Client: The target is a DUF5680 domain-containing protein from Faecalibacillus intestinalis: MSELACFLVKAKKATYANKTNKVNSSRKESHDYSYQENNYTYLDSFFGAENFSGQEIVYKDEKPCWSMNYYGRVIEENFNGDFLKEALLQVDEELPFRGPLFYQKGEYLYLLRIQGKIDFFQGVEEIYYQTYKVYEGFIQGGIVK

The starting minibinder is: DREERVREELEEGAEFLEEEGLFDSIYKIKTGYAFYNEERDQKLVLFISEEGDDYYYVFHYIKNDRIVRKIKIRDDDLEKFREGLEEIYEAVKR

In silico complex, binder last:
């Protein structure tokens, strides 16, 4: 479990949120990212931009062992995609899913609530601009056997 | 030392809010707390903001997808911090 959380943090900081390690689409019009370290491989694949749907999966020794599904949507025009990426870069081993419990910069506030743990969880992330919610995302996942 | 005292005051404030039983879940990290009441659609974020050489206690109270209270208090103004806790308590209870 801690080994998986450590790998997830590295992978998430090395892919979408850091605008690196993009790979060829695995499905028509998907956006794909990959990261590999030792016997672990991380894949992230999603569709869309303002409304998006995707999945992360981790392989250990070439066998799938963990997954997270997600759906996100921009609600208001003041959404800032760079702010979301900054929040996602704050991921750590105690909360290795998306961003931190909260993150504030300027007039933007990111919140994340997770129910469960790395082996089975669900959660919601939100972004507020000034006083209004401008983005929400939903996640769920856990161990794959 | 100053950072440690600020964290202790934040913790005491969070314990006050927790003991009032207004939230169904509470999450903690080094710099703050997030409180939730899902049935009433209430969220409260209470944390320390470090800005240059200054520390601030910050409250964001969110209801029905809108931040309805924002309170920011310098760490040396404990009277205002306690007034802020009471203000948040009354707003959440209402």
């Amino acid at each position: 479990m801690s080994e998986l959380a450590c790998f997830l943090v590295k992978a998430k900081k090395a892919t979408y949120a850091n605008k690196t390690n993009k790979v060829n689409s695995s499905r028509k019009e998907s956006h794909d990212y990959s990261y590999q370290e030792n016997n672990y491989t991380y894949l992230d694949s999603f569709f869309g931009a303002e409304n998006f749907s995707g999945q992360e999966i981790v392989y250990k020794d070439e066998k799938p062992c963990w997954s997270m599904n997600y759906y996100g949507r921009v609600i208001e025009e003041n959404f800032n995609g760079d702010f979301l990426k900054e929040a996602l870069l704050q991921v750590d081993e105690e909360l290795p899913f998306r961003g931190p419990l909260f993150y504030q910069k300027g007039e933007y506030l990111y919140l994340l609530r997770i129910q469960g743990k790395i082996d089975f969880f669900q959660g919601v992330e939100e972004i507020y601009y000034q006083t209004y919610k401008v983005y929400e995302g939903f996640i769920q996942g856990g161990i794959v056997k | 030392d100053r950072e440690e005292r600020v964290r202790e005051e934040l913790e005491e404030g969070a314990e006050f809010l927790e003991e009032e039983g207004l939230f169904d879940s509470i999450y903690k990290i080094k710099t703050g707390y997030a409180f939730y009441n899902e049935e009433r659609d209430q969220k409260l974020v209470l944390f320390i903001s470090e800005e240059g050489d200054d520390y601030y206690y910050v409250f964001h109270y969110i209801k029905n997808d809108r931040i309805v209270r924002k309170i920011k208090i310098r760490d040396d103004d404990l009277e205002k911090f306690r007034e802020g806790l009471e203000e948040i308590y009354e707003a959440v209870k209402r």

Consultant: Every structure and binding outcome here comes from computation, not experiment.

Client: Round one is I67N. What does that binder position do?

Consultant: I67 rests against the target's Y128 and T131 and forms a backbone hydrogen bond with T131. The substitution is predicted to be very harmful. No reliable bound arrangement emerges, perhaps because a polar amide cannot replace isoleucine's hydrophobic contact.

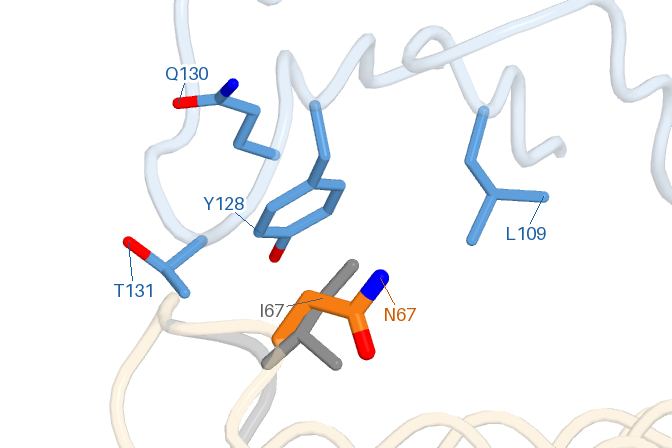
I67N near target L109, Y128, Q130 and T131, with the old side chain gray, the new one orange and target residues blue. The close-ups each come from a single predicted structure, whose polar contacts are dashed; the discussion ignores those that don't recur across predictions.

Client: What about T31P/G32D?

Consultant: Both original residues only graze target F102. The pair is predicted to diminish binding. D32 meets F102, but P31 has no lasting contact, and the binder's D24, S25 and Y27 lose polar bonds to target R113. Either substitution could be distorting the binder's sheet.

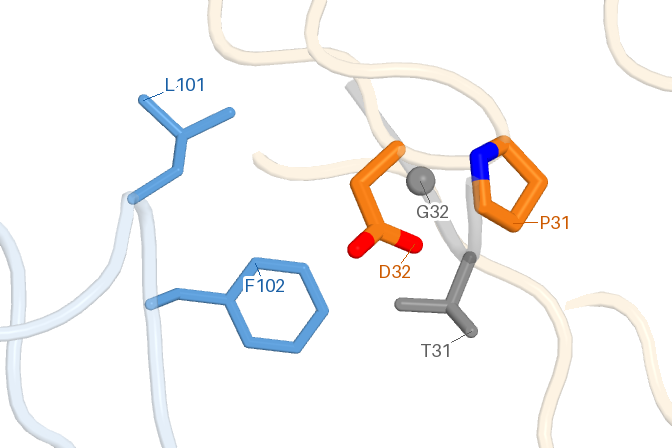
T31P/G32D beside target L101 and F102.

Client: And V58F/H60Y, on the fourth strand?

Consultant: V58 makes no consistent contact, while H60 hydrogen-bonds to target Q104 and touches L109. A large boost to binding is predicted, and this design becomes the reference. F58 now reaches Q104, and Y60 keeps the L109 contact without the hydrogen bond. Larger rings probably cover this patch better, though the pair shares the credit.

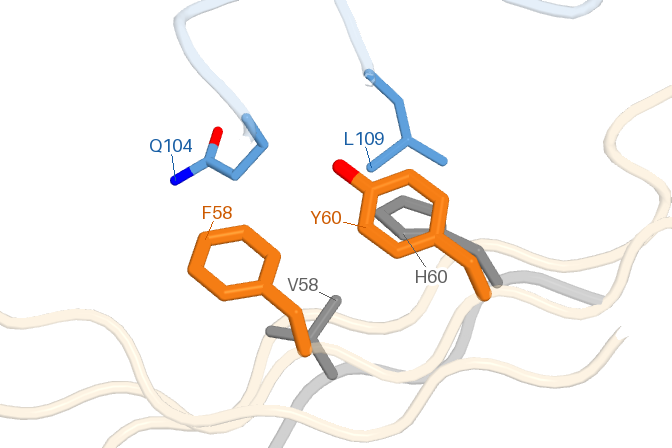
V58F/H60Y with target Q104 and L109.

Client: What happens with F58H?

Consultant: F58 lies against target Q104. Histidine is predicted to be harmful, so phenylalanine stays. The smaller, more polar ring loses steady contact, suggesting that reach and nonpolar surface matter here. The bonds from binder D24 and S25 to target R113 also go, though they do so in many variants.

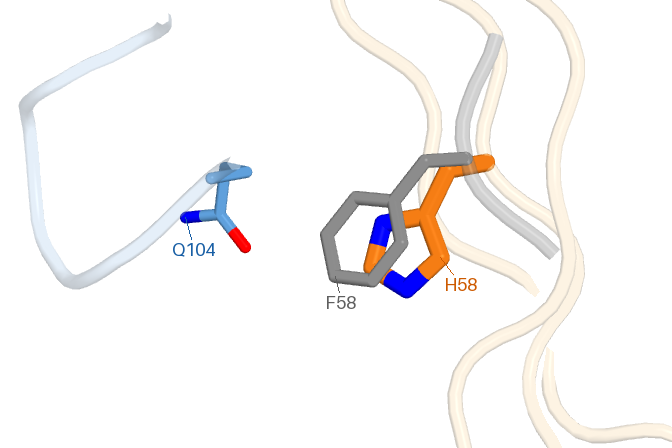
F58H near target Q104.

Client: How does E20Q/R94Q fare?

Consultant: Neither binder residue, E20 in the first helix or R94 at the chain's end, has a lasting target contact. The pair is predicted to be harmless, with no gain, and is not kept. Both glutamines also stay off the interface, which likely explains it.

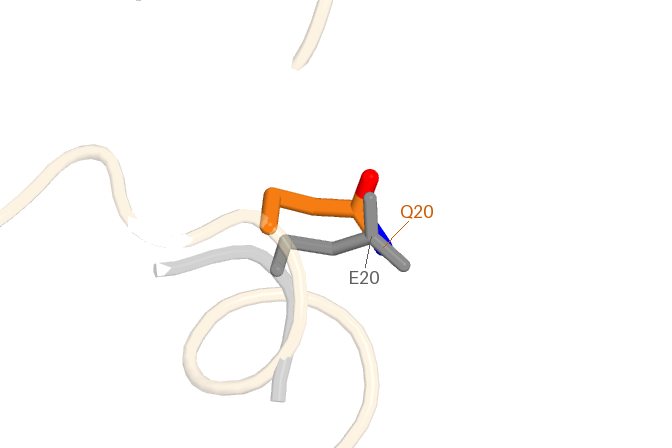
E20Q, with no target residue close enough to draw.

Client: What does Y36W do?

Consultant: Y36, on the second strand, leans against target R113. Tryptophan is predicted to diminish binding sharply. The complex can no longer be modelled with confidence; the bulkier ring may not fit beside the arginine.

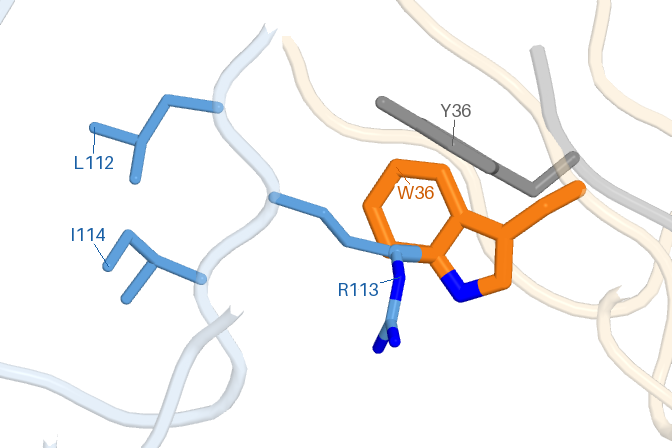
Y36W among target L112, R113 and I114.

Client: Take Y60L/I67Q.

Consultant: Y60 touches target L109, and I67 sits against Y128 and T131. Together the substitutions are predicted to be very harmful. L60 still reaches L109, and Q67 retains the backbone bond to T131 but leaves Y128. That echoes I67N, hinting that an amide suits this spot poorly, although the lost ring at 60 may contribute.

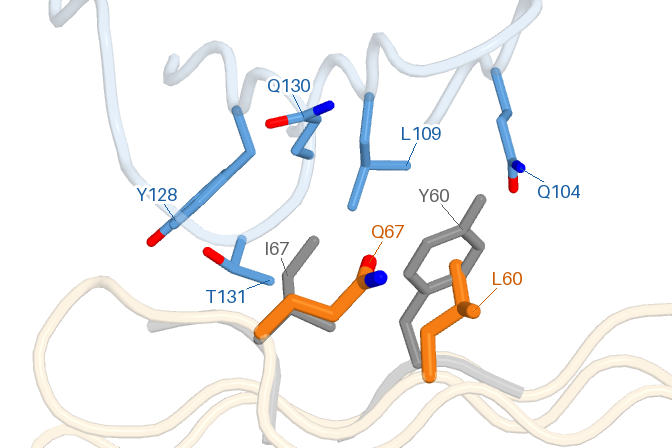
Y60L/I67Q with target Q104, L109, Y128, Q130 and T131.

Client: What about S25E, on the first strand?

Consultant: S25 hydrogen-bonds to target R113. Glutamate is predicted to leave binding about the same, and the reference stands. E25 forms a salt bridge with R113 and a hydrogen bond with Q115, but binder D24 loses its own bridge to R113. One acid may simply be replacing another.

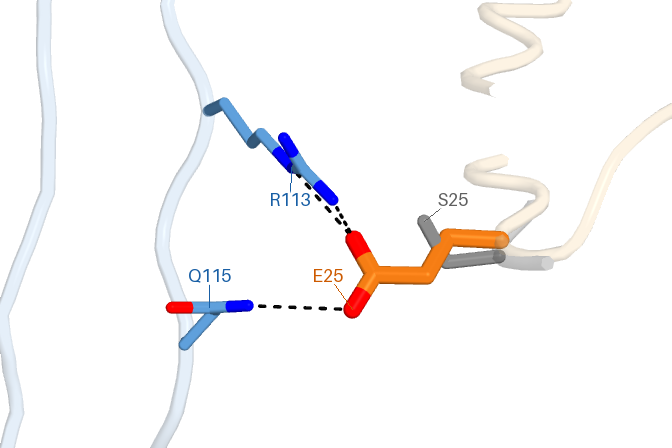
S25E beside target R113 and Q115.

Client: And A34D?

Consultant: A34, on the second strand, has no regular partner on the target. Here the prediction is diminished binding. D34 meets target L101, while binder D24, S25 and Y27 lose contacts with R113. A charge against leucine is probably costly and may shift the neighboring strand.

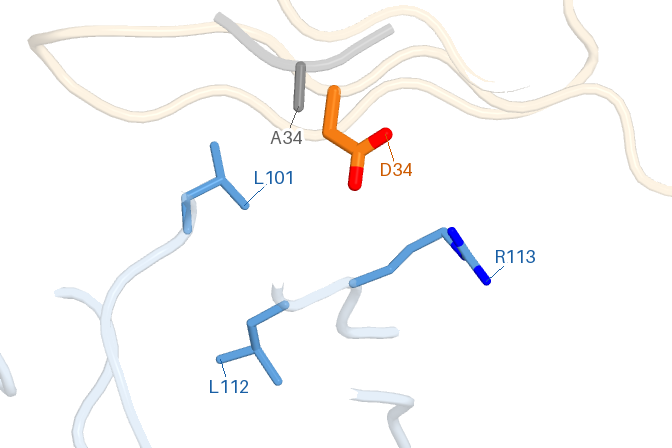
A34D near target L101, L112 and R113.

Client: How does I67F turn out?

Consultant: The reference still has isoleucine against target Y128 and T131. Phenylalanine is predicted to be strongly harmful. It keeps those contacts and adds L109, but binder F47 leaves target Q104, and D24 and S25 release R113. The ring may wedge the surfaces out of alignment, so hydrophobicity alone seems insufficient.

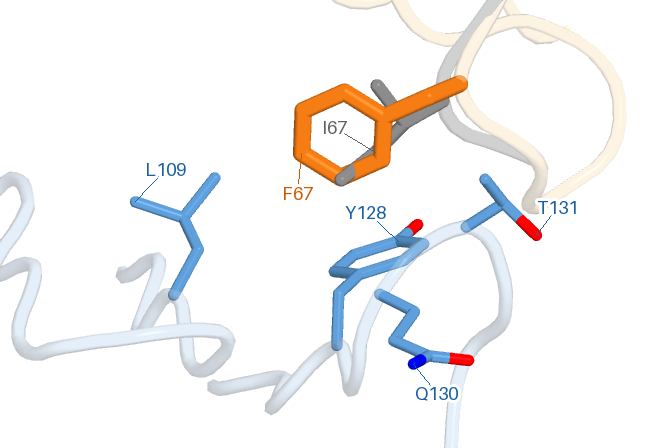
I67F with target L109, Y128, Q130 and T131.

Client: What of F47V/E51Q, on the third strand?

Consultant: F47 spans target F102 and Q104, and E51 just brushes Q104. This pair is predicted to diminish binding. V47 reaches only F102, and Q51 has no stable contact. Binder Y60 picks up contacts with F102 and Q104, apparently without compensating. The missing ring is a plausible cause, but it isn't isolated.

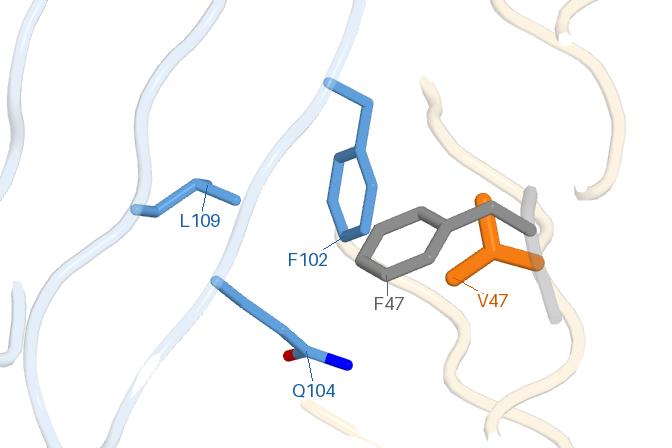
F47V with target F102, Q104 and L109.

Client: And S49T on that same strand?

Consultant: S49 makes only glancing contact with target Q104. Threonine is predicted to be harmful. It has no steady contact, and the D24 and S25 bonds to target R113 disappear again. The contacts offer no clear explanation.

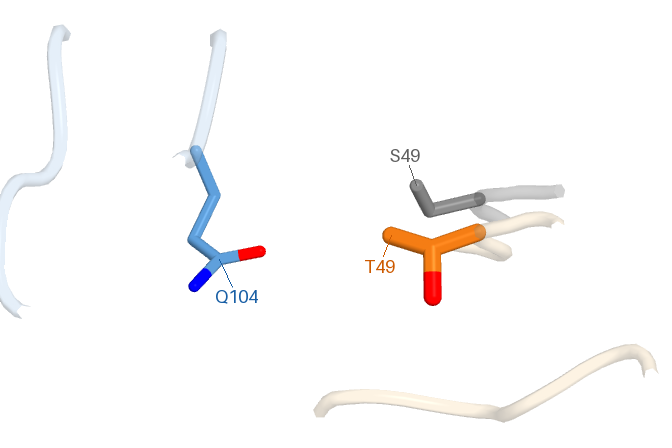
S49T near target Q104.

Client: What comes of E38D?

Consultant: Loop residue E38 forms a salt bridge with target R113 in the starting design, but hardly reaches it in the reference. Aspartate is predicted to be helpful, giving a new reference. D38 makes that bridge, and binder K70 gains a hydrogen bond to the backbone of target G106. The shorter side chain probably positions its charge better. D24's bridge to R113 is lost, so it appears dispensable, and binder Y27 gives up a hydrogen bond to the backbone of target I114.

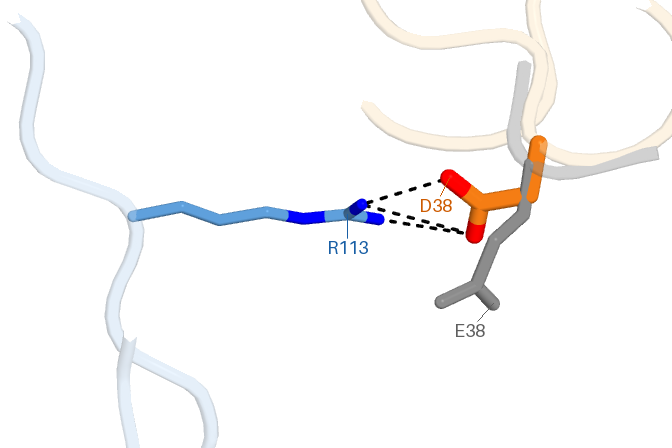
E38D beside target R113.

Client: What about S25Q/F47Q?

Consultant: S25 hydrogen-bonds to target R113, and F47 now covers F102, Q104 and L109. Binding is predicted to diminish greatly. Q25 keeps the hydrogen bond, whereas Q47 touches only F102, and binder Y27 and K70 lose hydrogen bonds. Since position 25 tolerates glutamate, suspicion falls on the lost phenylalanine, without proof.

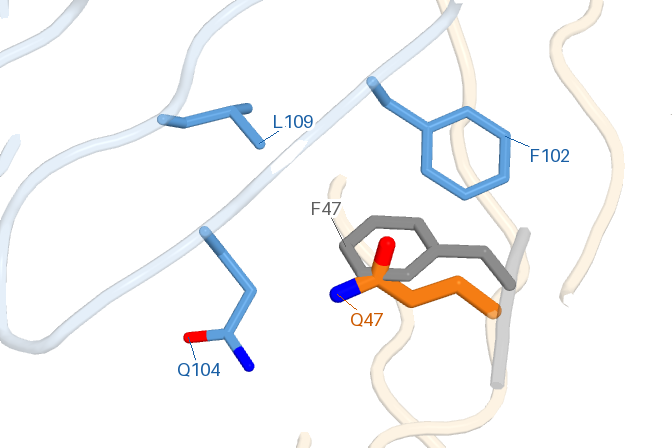
F47Q with target F102, Q104 and L109.

Client: And G32S/D65M?

Consultant: G32 skims target F102. D65, in a loop, forms a salt bridge with target K133, despite lying near the like-charged E126. The combination is predicted to be very harmful. M65 touches K133 but cannot pair with its charge. S32 meets F102, while binder I29 loses it. The broken bridge, crowding at 32, or both could be responsible.

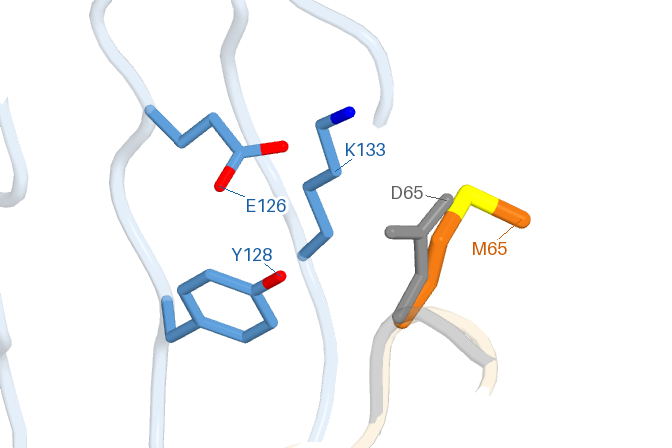
D65M near target E126, Y128 and K133.

Client: How about D38W?

Consultant: D38 holds a salt bridge to target R113. Tryptophan is predicted to diminish binding severely. It lies against the arginine, but binder S25 and Y27 lose their hold on that residue. A bulky neutral ring likely disrupts this cluster as well as removing the charge pairing.

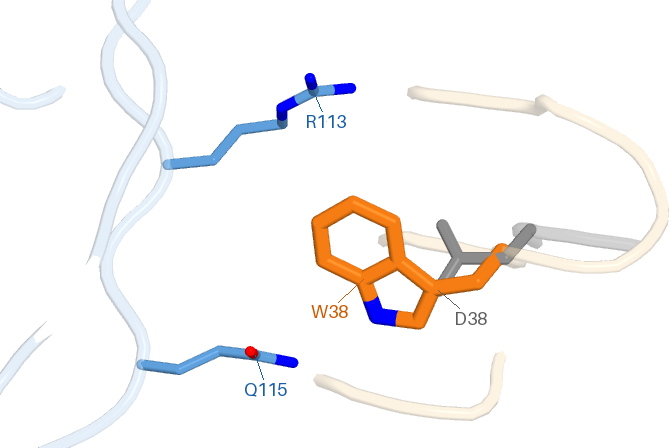
D38W beside target R113 and Q115.

Client: What happens with S25I/V45A?

Consultant: S25 has its hydrogen bond to target R113, and V45, on the third strand, contacts F102 and L111. The pair is predicted to be harmless but no better, so it is not adopted. Both new residues only graze those partners. Neither original contact seems essential, unless the effects offset each other.

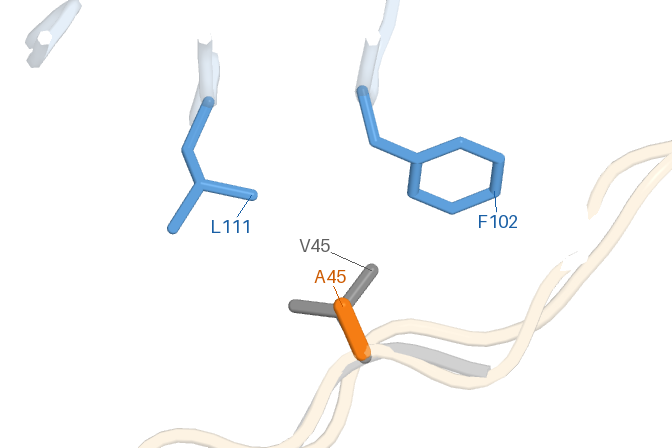
V45A near target F102 and L111.

Client: And R66G/I67V, on the fifth strand?

Consultant: R66 rests against target Y132 and hydrogen-bonds to it; I67 touches Y128 and bonds to the T131 backbone. These substitutions are predicted to be harmful. V67 preserves isoleucine's contacts, but G66 loses Y132, and binder E51 and K70 lose hydrogen bonds. Glycine may loosen the strand, though valine could share the blame.

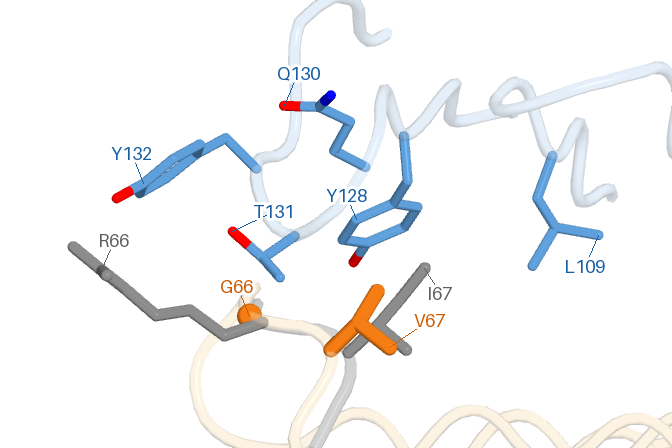
R66G/I67V with target L109, Y128, Q130, T131 and Y132.

Client: Which design comes out best overall?

Consultant: The one carrying E38D/V58F/H60Y. It is predicted to bind far better than the start, with a confidently modelled interface: DREERVREELEEGAEFLEEEGLFDSIYKIKTGYAFYNDERDQKLVLFISEEGDDYYYFFYYIKNDRIVRKIKIRDDDLEKFREGLEEIYEAVKR

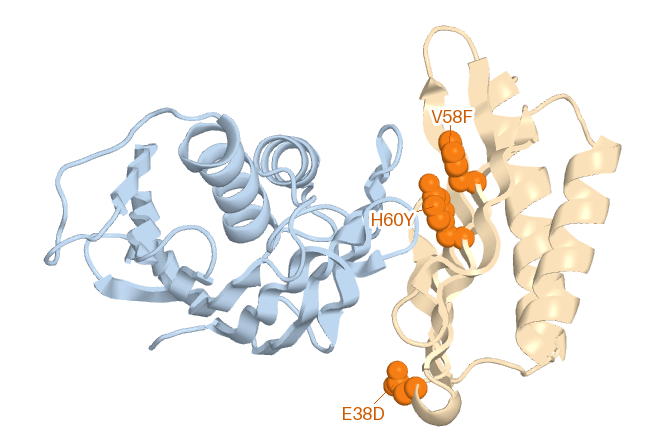
The final complex, with the target pale blue, the binder pale orange and side chains changed from the start as orange spheres.

Client: So what does this target want from a binder?

Consultant: The predictions favor a sheet with aromatic residues at binder positions 47, 58 and 60, covering target F102, Q104 and L109, alongside I29 against L101 and F102. Around target R113, they favor a short acid at 38, with Y27 and Y36 beside it. At the sheet's other edge, they favor isoleucine at 67, touching target Y128 and pairing backbones with T131. The best design also matches binder K43, D65 and R66 with target E126, K133 and Y132 respectively, though none is tested alone.

Positions 20, 25, 45 and 94 look tolerant. The predictions argue against tryptophan at 36 or 38, an amide or phenylalanine at 67, aspartate at 34, threonine at 49 and histidine at 58. Less certainly, they disfavor losing the ring at 47 or replacing the glycine at 32.